User: The target is the thiosulfate sulfurtransferase GlpE from Pseudomonadota.

Target sequence: MRTAVLGLALALLLTPAFAGDYQPVDVTKLPEVKQSKLGLYLSAPEAYKMKSEGGAKVLFVDIRTKGEFLFLGTPTVIDQNIPYMEIDDPASWDKKNNRYTMSPNSDFVGAISALATHMNRAKSDPIILICRSGDRSSRAANLLQEAGYTKVYSVVDGFEGDMSPAGRRDVNGWKNANLPWTYKITEGQAYIR

Starting minibinder: QRVLTPTEERFAAKRENLLLMLKQERRGPAAGDESSREDMQLIEALLAKLDAEIARYRRENGR

Predicted starting complex, target first:
Amino acid sequence: MRTAVLGLALALLLTPAFAGDYQPVDVTKLPEVKQSKLGLYLSAPEAYKMKSEGGAKVLFVDIRTKGEFLFLGTPTVIDQNIPYMEIDDPASWDKKNNRYTMSPNSDFVGAISALATHMNRAKSDPIILICRSGDRSSRAANLLQEAGYTKVYSVVDGFEGDMSPAGRRDVNGWKNANLPWTYKITEGQAYIR
Amino acid sequence: QRVLTPTEERFAAKRENLLLMLKQERRGPAAGDESSREDMQLIEALLAKLDAEIARYRRENGR
């Protein structure tokens, strides 16, 4: 009987390790498009930990388009959606990037400042930026650094994560890490500017 | 010295935001390539549009 219990435990140790739903991101090996001047990087699980521990002392901003926020959901812990860029209206096609043309949100820095003031935060206090997969958040962190913000963190795997070779976003990111998120957005989180 | 209206403050913030984006494009790793030149042209067009909007606001509101 004791030998059979040991055999069962050893069989569990010999099962093949599969890649789980979430593949951790190595922040020391980021592609250039995800790098920022401040070099302050978080995985989605690390961002959730920082926001959970910091509460209102840490701003957590979803910088995706309003459409992405509305239709794809958002982390439950975000303070506000403040788009870094938006789809152009009237719409046209960007053949180089195979998407609708998009333009920068000229209110972005002002909207971040307004949120920081509302939350009684200084430019030296931490801000976490999350987008789809970490590209926009790295550029937005550089923009805020130029505006005098000193602790701007980029969520390098974003809300939906990196694309797998099969063309799906099923390897990393907030959703694939099973972190709390929702389709039920609120007026207080919405970008109305 | 006059106090800026909320609209004037928002115009100033928008203009600063666009100038910072332009500075970022000039100093970035892609500086000088065709994509960066296209992005700078877009930002410059947005600045021109904003400055025209500011001028119209000032005329219409006596500012």
């Amino acid at each position: 009987m004791r030998t059979a219990v040991l055999g069962l435990a050893l069989a569990l140790l010999l099962t093949p390790a599969f890649a789980g739903d979430y593949q951790p991101v190595d922040v020391t090996k980021l592609p250039e498009v995800k790098q920022s001047k401040l070099g302050l990087y978080l995985s989605a699980p690390e961002a959730y930990k920082m926001k959970s521990e910091g509460g209102a002392k840490v701003l957590f901003v979803d910088i995706r388009t309003k459409g992405e926020f509305l239709f794809l959901g958002t982390p439950t812990v975000i303070d506000q959606n403040i788009p870094y860029m938006e789809i152009d209206d009237p719409a046209s096609w960007d053949k180089k990037n195979n998407r609708y043309t998009m333009s920068p949100n000229s209110d972005f820095v002002g909207a971040i400042s307004a949120l920081a003031t509302h939350m009684n935060r200084a430019k030296s206090d931490p801000i976490i930026l999350i987008c789809r997969s970490g590209d926009r958040s790295s550029r937005a962190a550089n923009l805020l650094q130029e505006a005098g913000y000193t602790k701007v963190y980029s969520v390098v795997d974003g809300f939906e994560g990196d694309m797998s070779p099969a063309g799906r976003r099923d390897v990393n990111g907030w959703k694939n890490a099973n972190l709390p998120w929702t389709y039920k957005i609120t007026e207080g989180q919405a970008y109305i500017r | 010295q006059r106090v800026l209206t909320p609209t004037e403050e928002r115009f100033a913030a928008k203009r600063e935001n666009l100038l910072l984006m332009l500075k970022q494009e000039r100093r970035g790793p892609a500086a000088g390539d065709e994509s960066s030149r296209e992005d700078m042209q877009l930002i410059e067009a947005l600045l021109a549009k904003l400055d025209a909007e500011i001028a119209r606001y000032r005329r219409e509101n006596g500012r």

Model: Every structure and binding effect described here is computed, not measured.

User: Is Arg10Lys with Asn17Thr in the binder expected to enhance or reduce affinity?

Model: It is expected to reduce it. In the starting binder's first helix, Arg10 forms a salt bridge with target Asp107, and Asn17 hydrogen-bonds to the backbone of target Phe108 and Val109. Threonine may be too short to reach that backbone, but the variant cannot be placed reliably on the target, and neither substitution can be blamed alone.

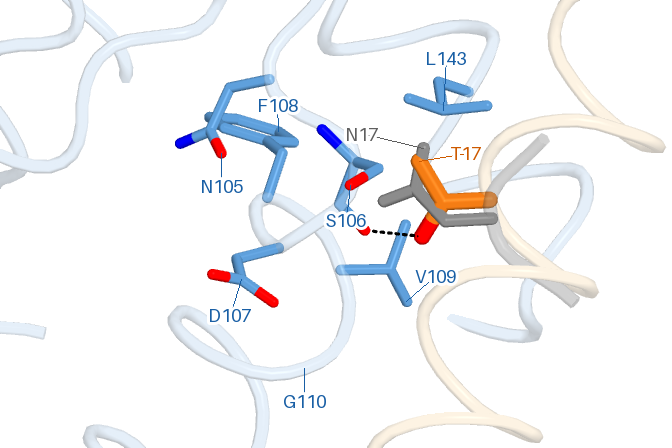
Asn17Thr beside target residues Asn105 to Gly110 and Leu143, with the old side chain gray, the new one orange and the target blue. These views use one predicted model apiece and draw its polar contacts as dashes; the discussion ignores those that don't recur across predictions.

User: Does Asp39Met with Leu46Ala weaken or strengthen the binder's grip?

Model: It greatly strengthens the predicted grip, and both substitutions carry forward in the current lead. In the second helix, Asp39 has no stable partner, whereas Met39 rests against target Met85 and Arg139. Ala46 touches target Pro104 as leucine does. Elsewhere, binder Leu18 gains target Pro104 and binder Gln24 bonds to target Asn142, though some other contacts lapse. Methionine's flexible, nonpolar chain plausibly fills an unused patch, but its share is not isolated.

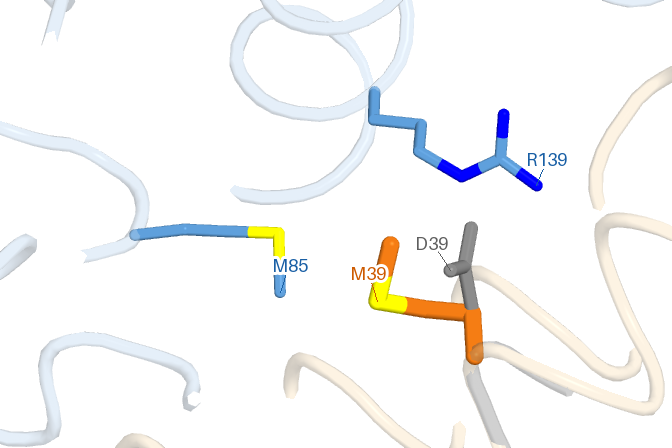
Asp39Met near target Met85 and Arg139, with the old binder overlaid on the new pose.

User: Does Asn17Met lose or gain affinity relative to the current lead?

Model: It is predicted to lose a great deal. Met17 still touches target Ser106 and Val109 and adds Leu143, but it cannot reproduce asparagine's hydrogen bonds to the target backbone. The salt bridge from binder Lys23 to target Glu146 also goes. Extra nonpolar contact seems a poor trade for those bonds.

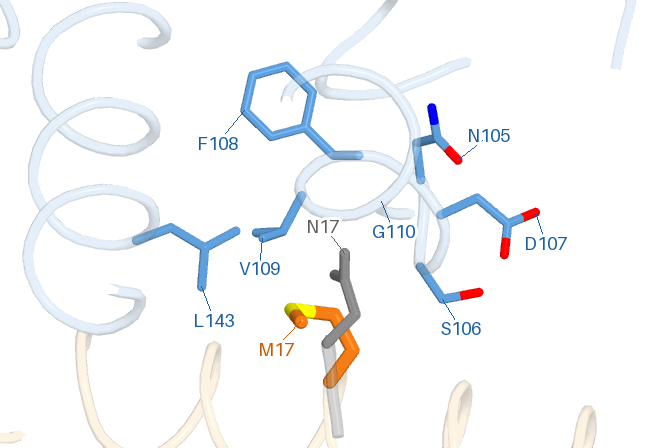
Asn17Met beside target residues Asn105 to Gly110 and Leu143.

User: Is Ala13Tyr beneficial, detrimental or neutral?

Model: Detrimental to predicted binding. Either side chain at this first-helix position only grazes target Ser106, and binder Glu38 even gains a salt bridge with target Arg99. The contacts do not explain the loss.

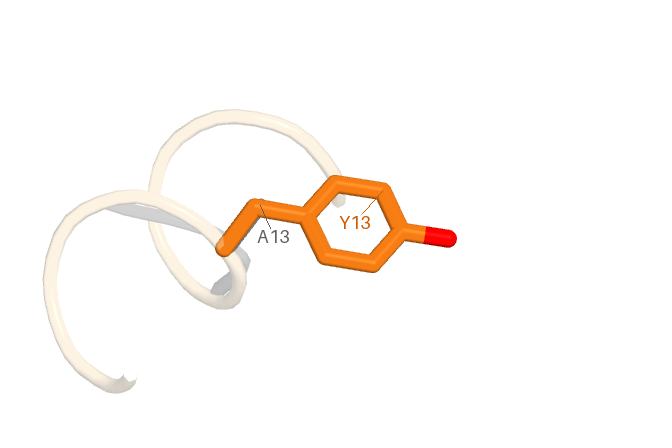
Ala13Tyr, with no target residue near enough to draw.

User: Suppose Lys14Leu and Leu20Tyr are introduced. Is binding predicted to drop?

Model: Yes, sharply. In the current lead's first helix, Lys14 pairs with target Asp107 and Leu20 lies against target Ala147. Leucine removes the charge for that pairing and tyrosine may crowd its site, but with no dependable pose for the variant, both explanations are inferences.

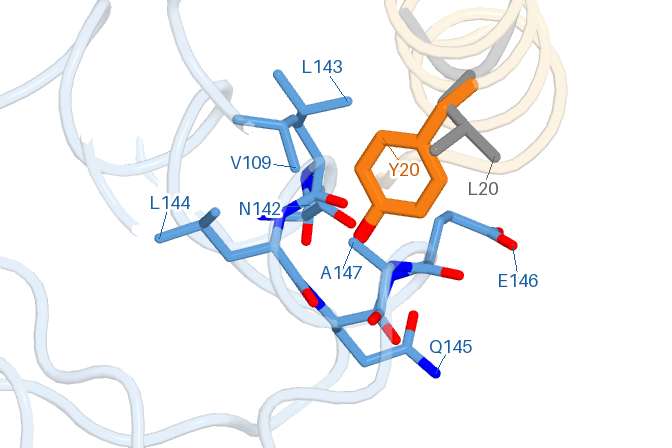
Leu20Tyr overlaid on the earlier pose, near target Val109 and Asn142 to Ala147.

User: For binding, is Pro29Leu with Ala46Trp an upgrade or a downgrade?

Model: A large predicted downgrade. Pro29, in the binder's loop, nestles against target Gln35, Ser36 and Lys37, while binder Ala46 meets target Pro104. The variant settles into no trustworthy arrangement. Losing proline could loosen the loop, and tryptophan could be too large where alanine and leucine fit, but this step cannot separate the two.

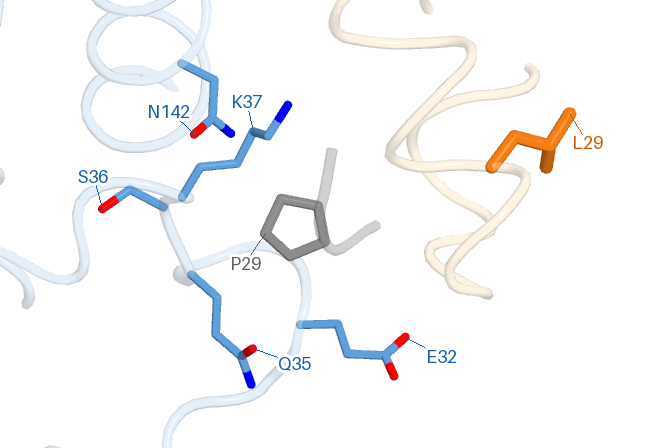
Pro29Leu overlaid on the earlier pose, near target Gln35, Ser36 and Lys37.

User: Is Leu20Tyr alone expected to enhance or reduce affinity?

Model: It is expected to reduce it greatly, even with Lys14 retained. Position 20 moves from target Ala147 to Leu143. Binder Lys14 loses its salt bridge with target Asp107, and binder Asn17 trades its backbone bond at target Phe108 for one at Ser106. The larger ring probably shifts the helix out of its preferred seat.

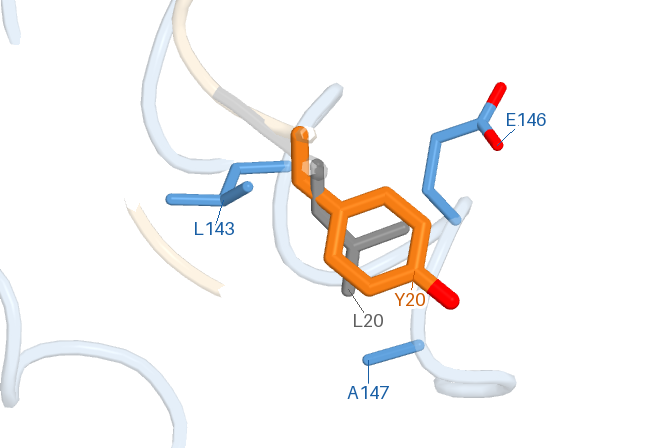
Leu20Tyr among target Leu143, Glu146 and Ala147.

User: Does Leu20Tyr with Glu25Leu weaken or strengthen the grip?

Model: It severely weakens the predicted grip compared with the current lead. Besides replacing the leucine beside target Ala147, this step removes the first-helix carboxylate that pairs with target Arg139. No reliable complex emerges, and since Leu20Tyr is very costly alone, the effect of Glu25Leu remains unclear.

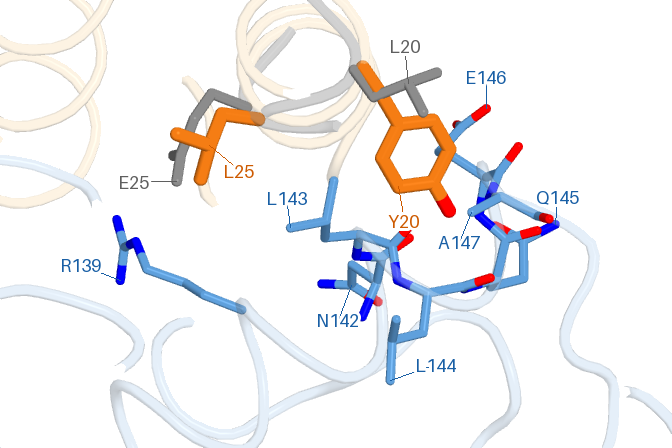
Leu20Tyr and Glu25Leu overlaid on the earlier pose, near target Arg139 and Asn142 to Ala147.

User: Does Lys23Tyr with Glu25Lys lose or gain affinity?

Model: It loses much of its computed affinity. In the first helix, Lys23 forms a salt bridge with target Glu146, and Glu25 with target Arg139. Tyrosine is uncharged, and Lys25 would put a positive charge near the arginine. Lost charge complementarity is a likely cause, though the variant's placement is too uncertain to read new contacts.

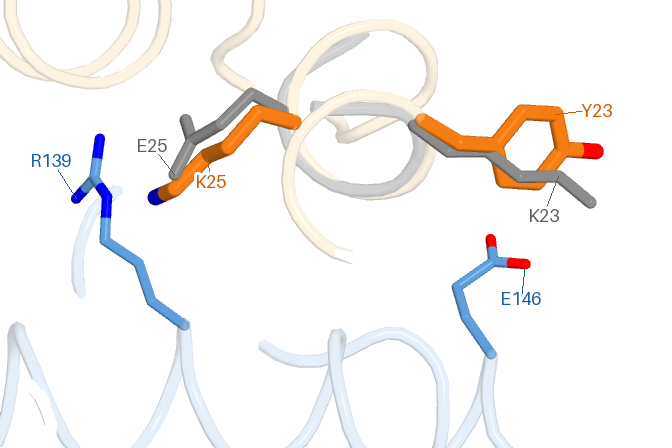
Lys23Tyr and Glu25Lys overlaid on the earlier pose, near target Arg139 and Glu146.

User: Choose one label for Arg27Tyr: beneficial, detrimental or neutral.

Model: Neutral, by prediction. Arg27, late in the first helix, only brushes target Lys37 and Glu146, and Tyr27 finds no lasting partner. Binder Gln24 slips off target Leu143 at no evident cost. Position 27 appears peripheral in this design.

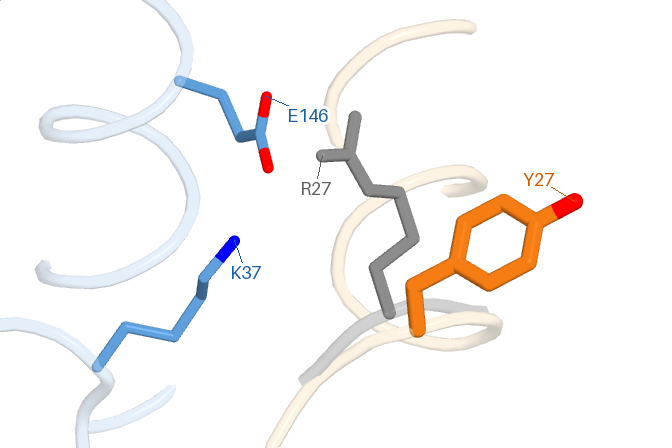
Arg27Tyr near target Lys37 and Glu146.

User: With Met21Phe and Gln24Val, is binding predicted to drop?

Model: Yes, it is predicted to drop. In the first helix, Phe21 keeps methionine's contacts with target Tyr84, Pro104 and Leu143 and adds Asn105. Val24 touches target Asn142 without glutamine's hydrogen bond. Meanwhile, binder Asn17 exchanges its backbone bonds at target Phe108 and Val109 for one at Ser106. That disturbance may outweigh the added packing, whichever substitution causes it.

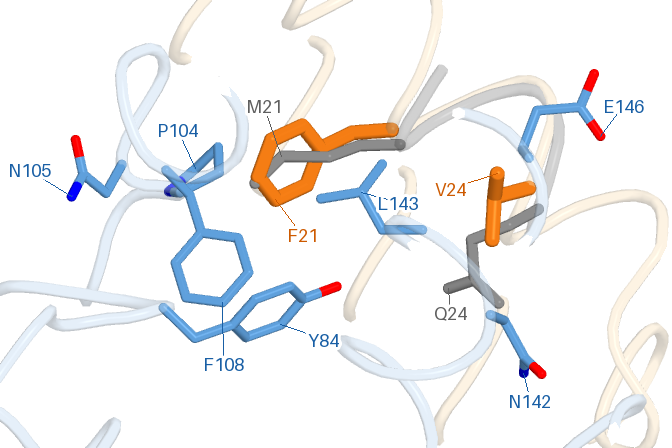
Met21Phe and Gln24Val among target Tyr84, Pro104, Asn105, Asn142 and Leu143.

User: Is Gln24Tyr an upgrade or a downgrade?

Model: A large downgrade in modelled binding. Tyr24 still hydrogen-bonds to target Asn142 but loses Leu143. Binder Leu20 leaves target Ala147, and binder Ser35 loses its bond to target Arg139. The ring seems too bulky to fit without displacing other parts of the interface.

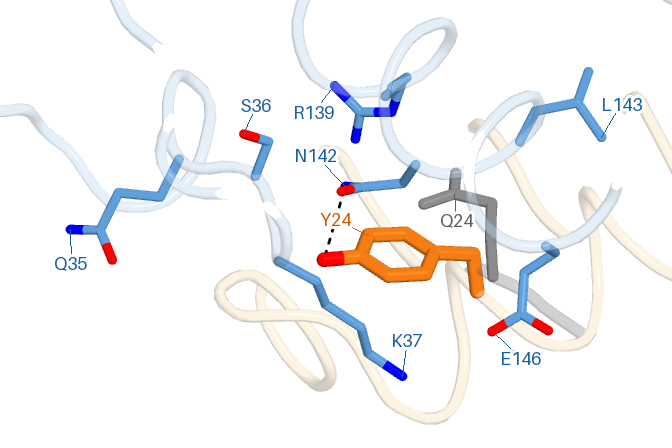
Gln24Tyr near target Arg139, Asn142, Leu143 and Glu146.

User: Is Asn17Gln with Met21Tyr expected to enhance or reduce affinity?

Model: It is expected to reduce it. Tyr21 retains methionine's packing and adds hydrogen bonds to the backbone of target Tyr84 and Asn105, but Gln17 loses those to target Phe108 and Val109. Glutamine carries the same amide on a longer chain, suggesting that reach matters, although tyrosine may share the blame.

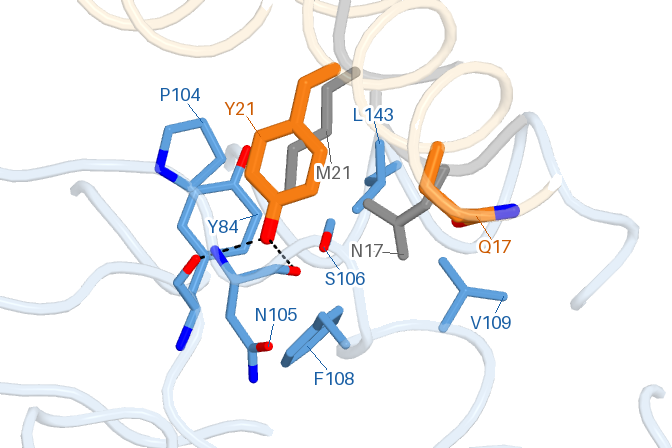
Met21Tyr and Asn17Gln near target Tyr84, Asn105, Phe108 and Val109.

User: Does Lys14His with Arg27Val weaken or strengthen the grip?

Model: It weakens the predicted grip. His14 hydrogen-bonds to target Ser106 and touches Asp107, but lysine's salt bridge is gone. Val27, like arginine, merely skims target Lys37 and Glu146. Histidine is mostly uncharged, so the lost bridge is the likelier cause, though it is not isolated.

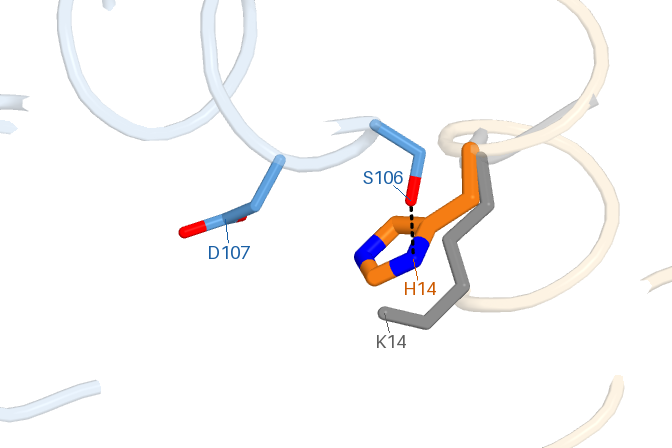
Lys14His beside target Ser106 and Asp107.

User: Does Ala30Leu lose or gain affinity?

Model: Neither, by prediction, so the current lead stays. Both side chains touch target Glu32 and Val33 from the binder's loop. Binder Leu20 gains target Glu146, while binder Ser35 loses its bond to target Arg139. Leucine's extra bulk finds no new partner.

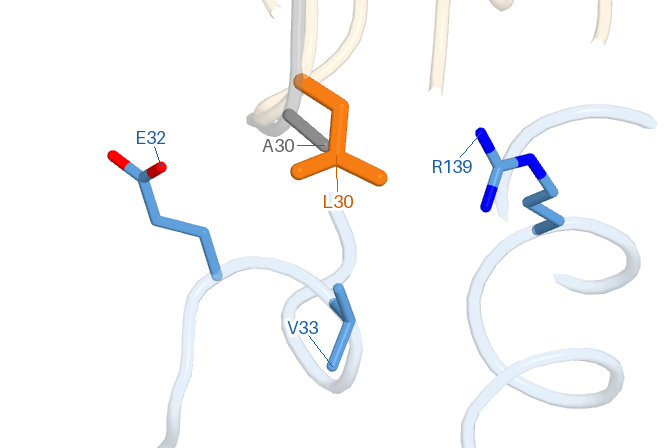
Ala30Leu near target Glu32, Val33 and Arg139.

User: Is Gln24Ala beneficial, detrimental or neutral?

Model: Beneficial to predicted binding, and it joins the current lead. Ala24 gives up the hydrogen bond to target Asn142 yet still touches both Asn142 and Leu143. Binder Leu20 and Arg27 now settle against target Glu146. A small side chain probably lets the binder and target helices fit more snugly, consistent with tyrosine's poor showing here.

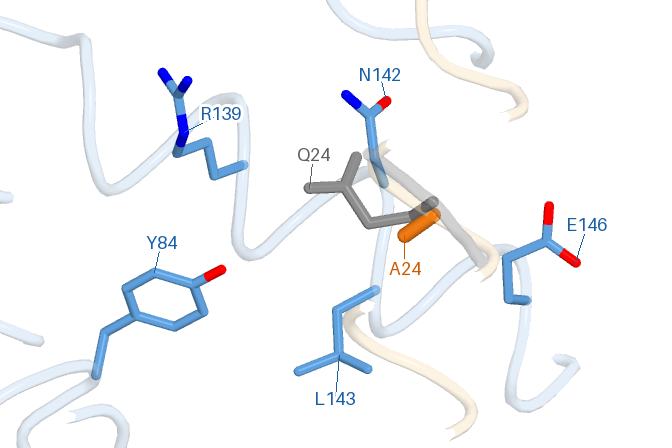
Gln24Ala near target Asn142, Leu143 and Glu146.

User: If Ala13Ser and Glu38Gln are introduced, is binding predicted to drop?

Model: No, it is predicted to stay level, and neither is kept. Ser13, like alanine, hardly reaches target Ser106. In the second helix, Gln38 loses glutamate's salt bridge with target Lys96 but keeps the hydrogen bond to Asn97, suggesting that this bridge contributes little.

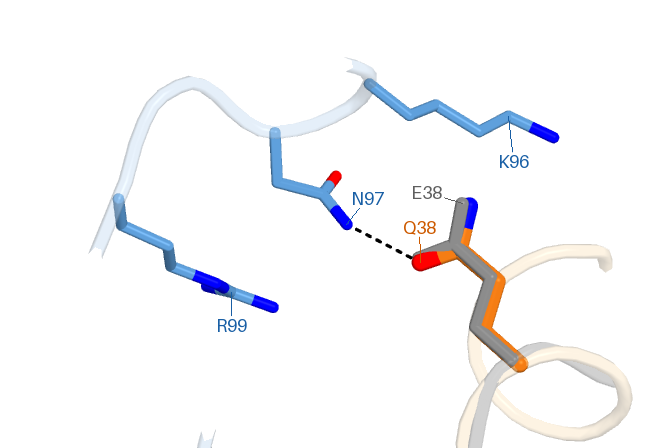
Glu38Gln near target Lys96, Asn97 and Arg99.

User: Which design ranks best overall?

Model: The one carrying Gln24Ala, Asp39Met and Leu46Ala, which is predicted to bind far better than the start.

Its sequence: QRVLTPTEERFAAKRENLLLMLKAERRGPAAGDESSREMMQLIEAALAKLDAEIARYRRENGR

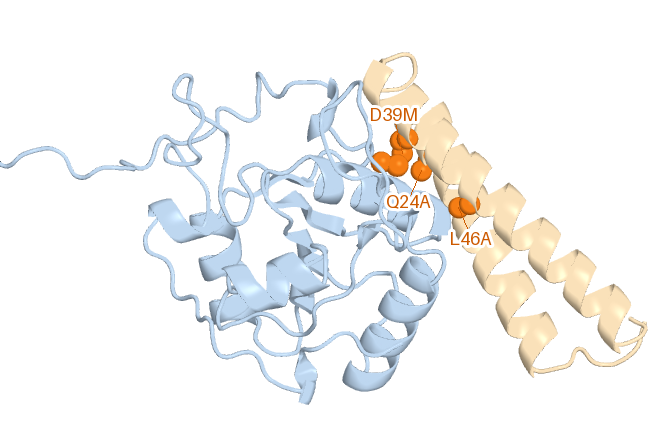
The whole complex, with the target pale blue, the binder pale orange, and Gln24Ala, Asp39Met and Leu46Ala as orange spheres.

User: What does this target want from a binder?

Model: The predictions favor a closely seated first helix. Binder Asn17 supplies a short amide for the backbone of target Phe108 and Val109. Moderately sized nonpolar side chains do the packing: Leu20 against target Glu146 and Ala147, and Met21 against target Tyr84, Pro104 and Leu143. Binder position 24 does best as a small residue facing target Asn142 and Leu143.

On evidence from paired substitutions, the predictions also favor keeping binder Lys14, Lys23 and Glu25 opposite target Asp107, Glu146 and Arg139, respectively. In the second helix, they favor Met39 against target Met85 and Arg139, together with Ala46 beside target Pro104.

Binder positions 27, 30 and 38 appear more tolerant. The predictions argue against tyrosine at binder positions 13, 20 or 24, against replacing Asn17, and against extra packing that costs its hydrogen bonds to the target backbone.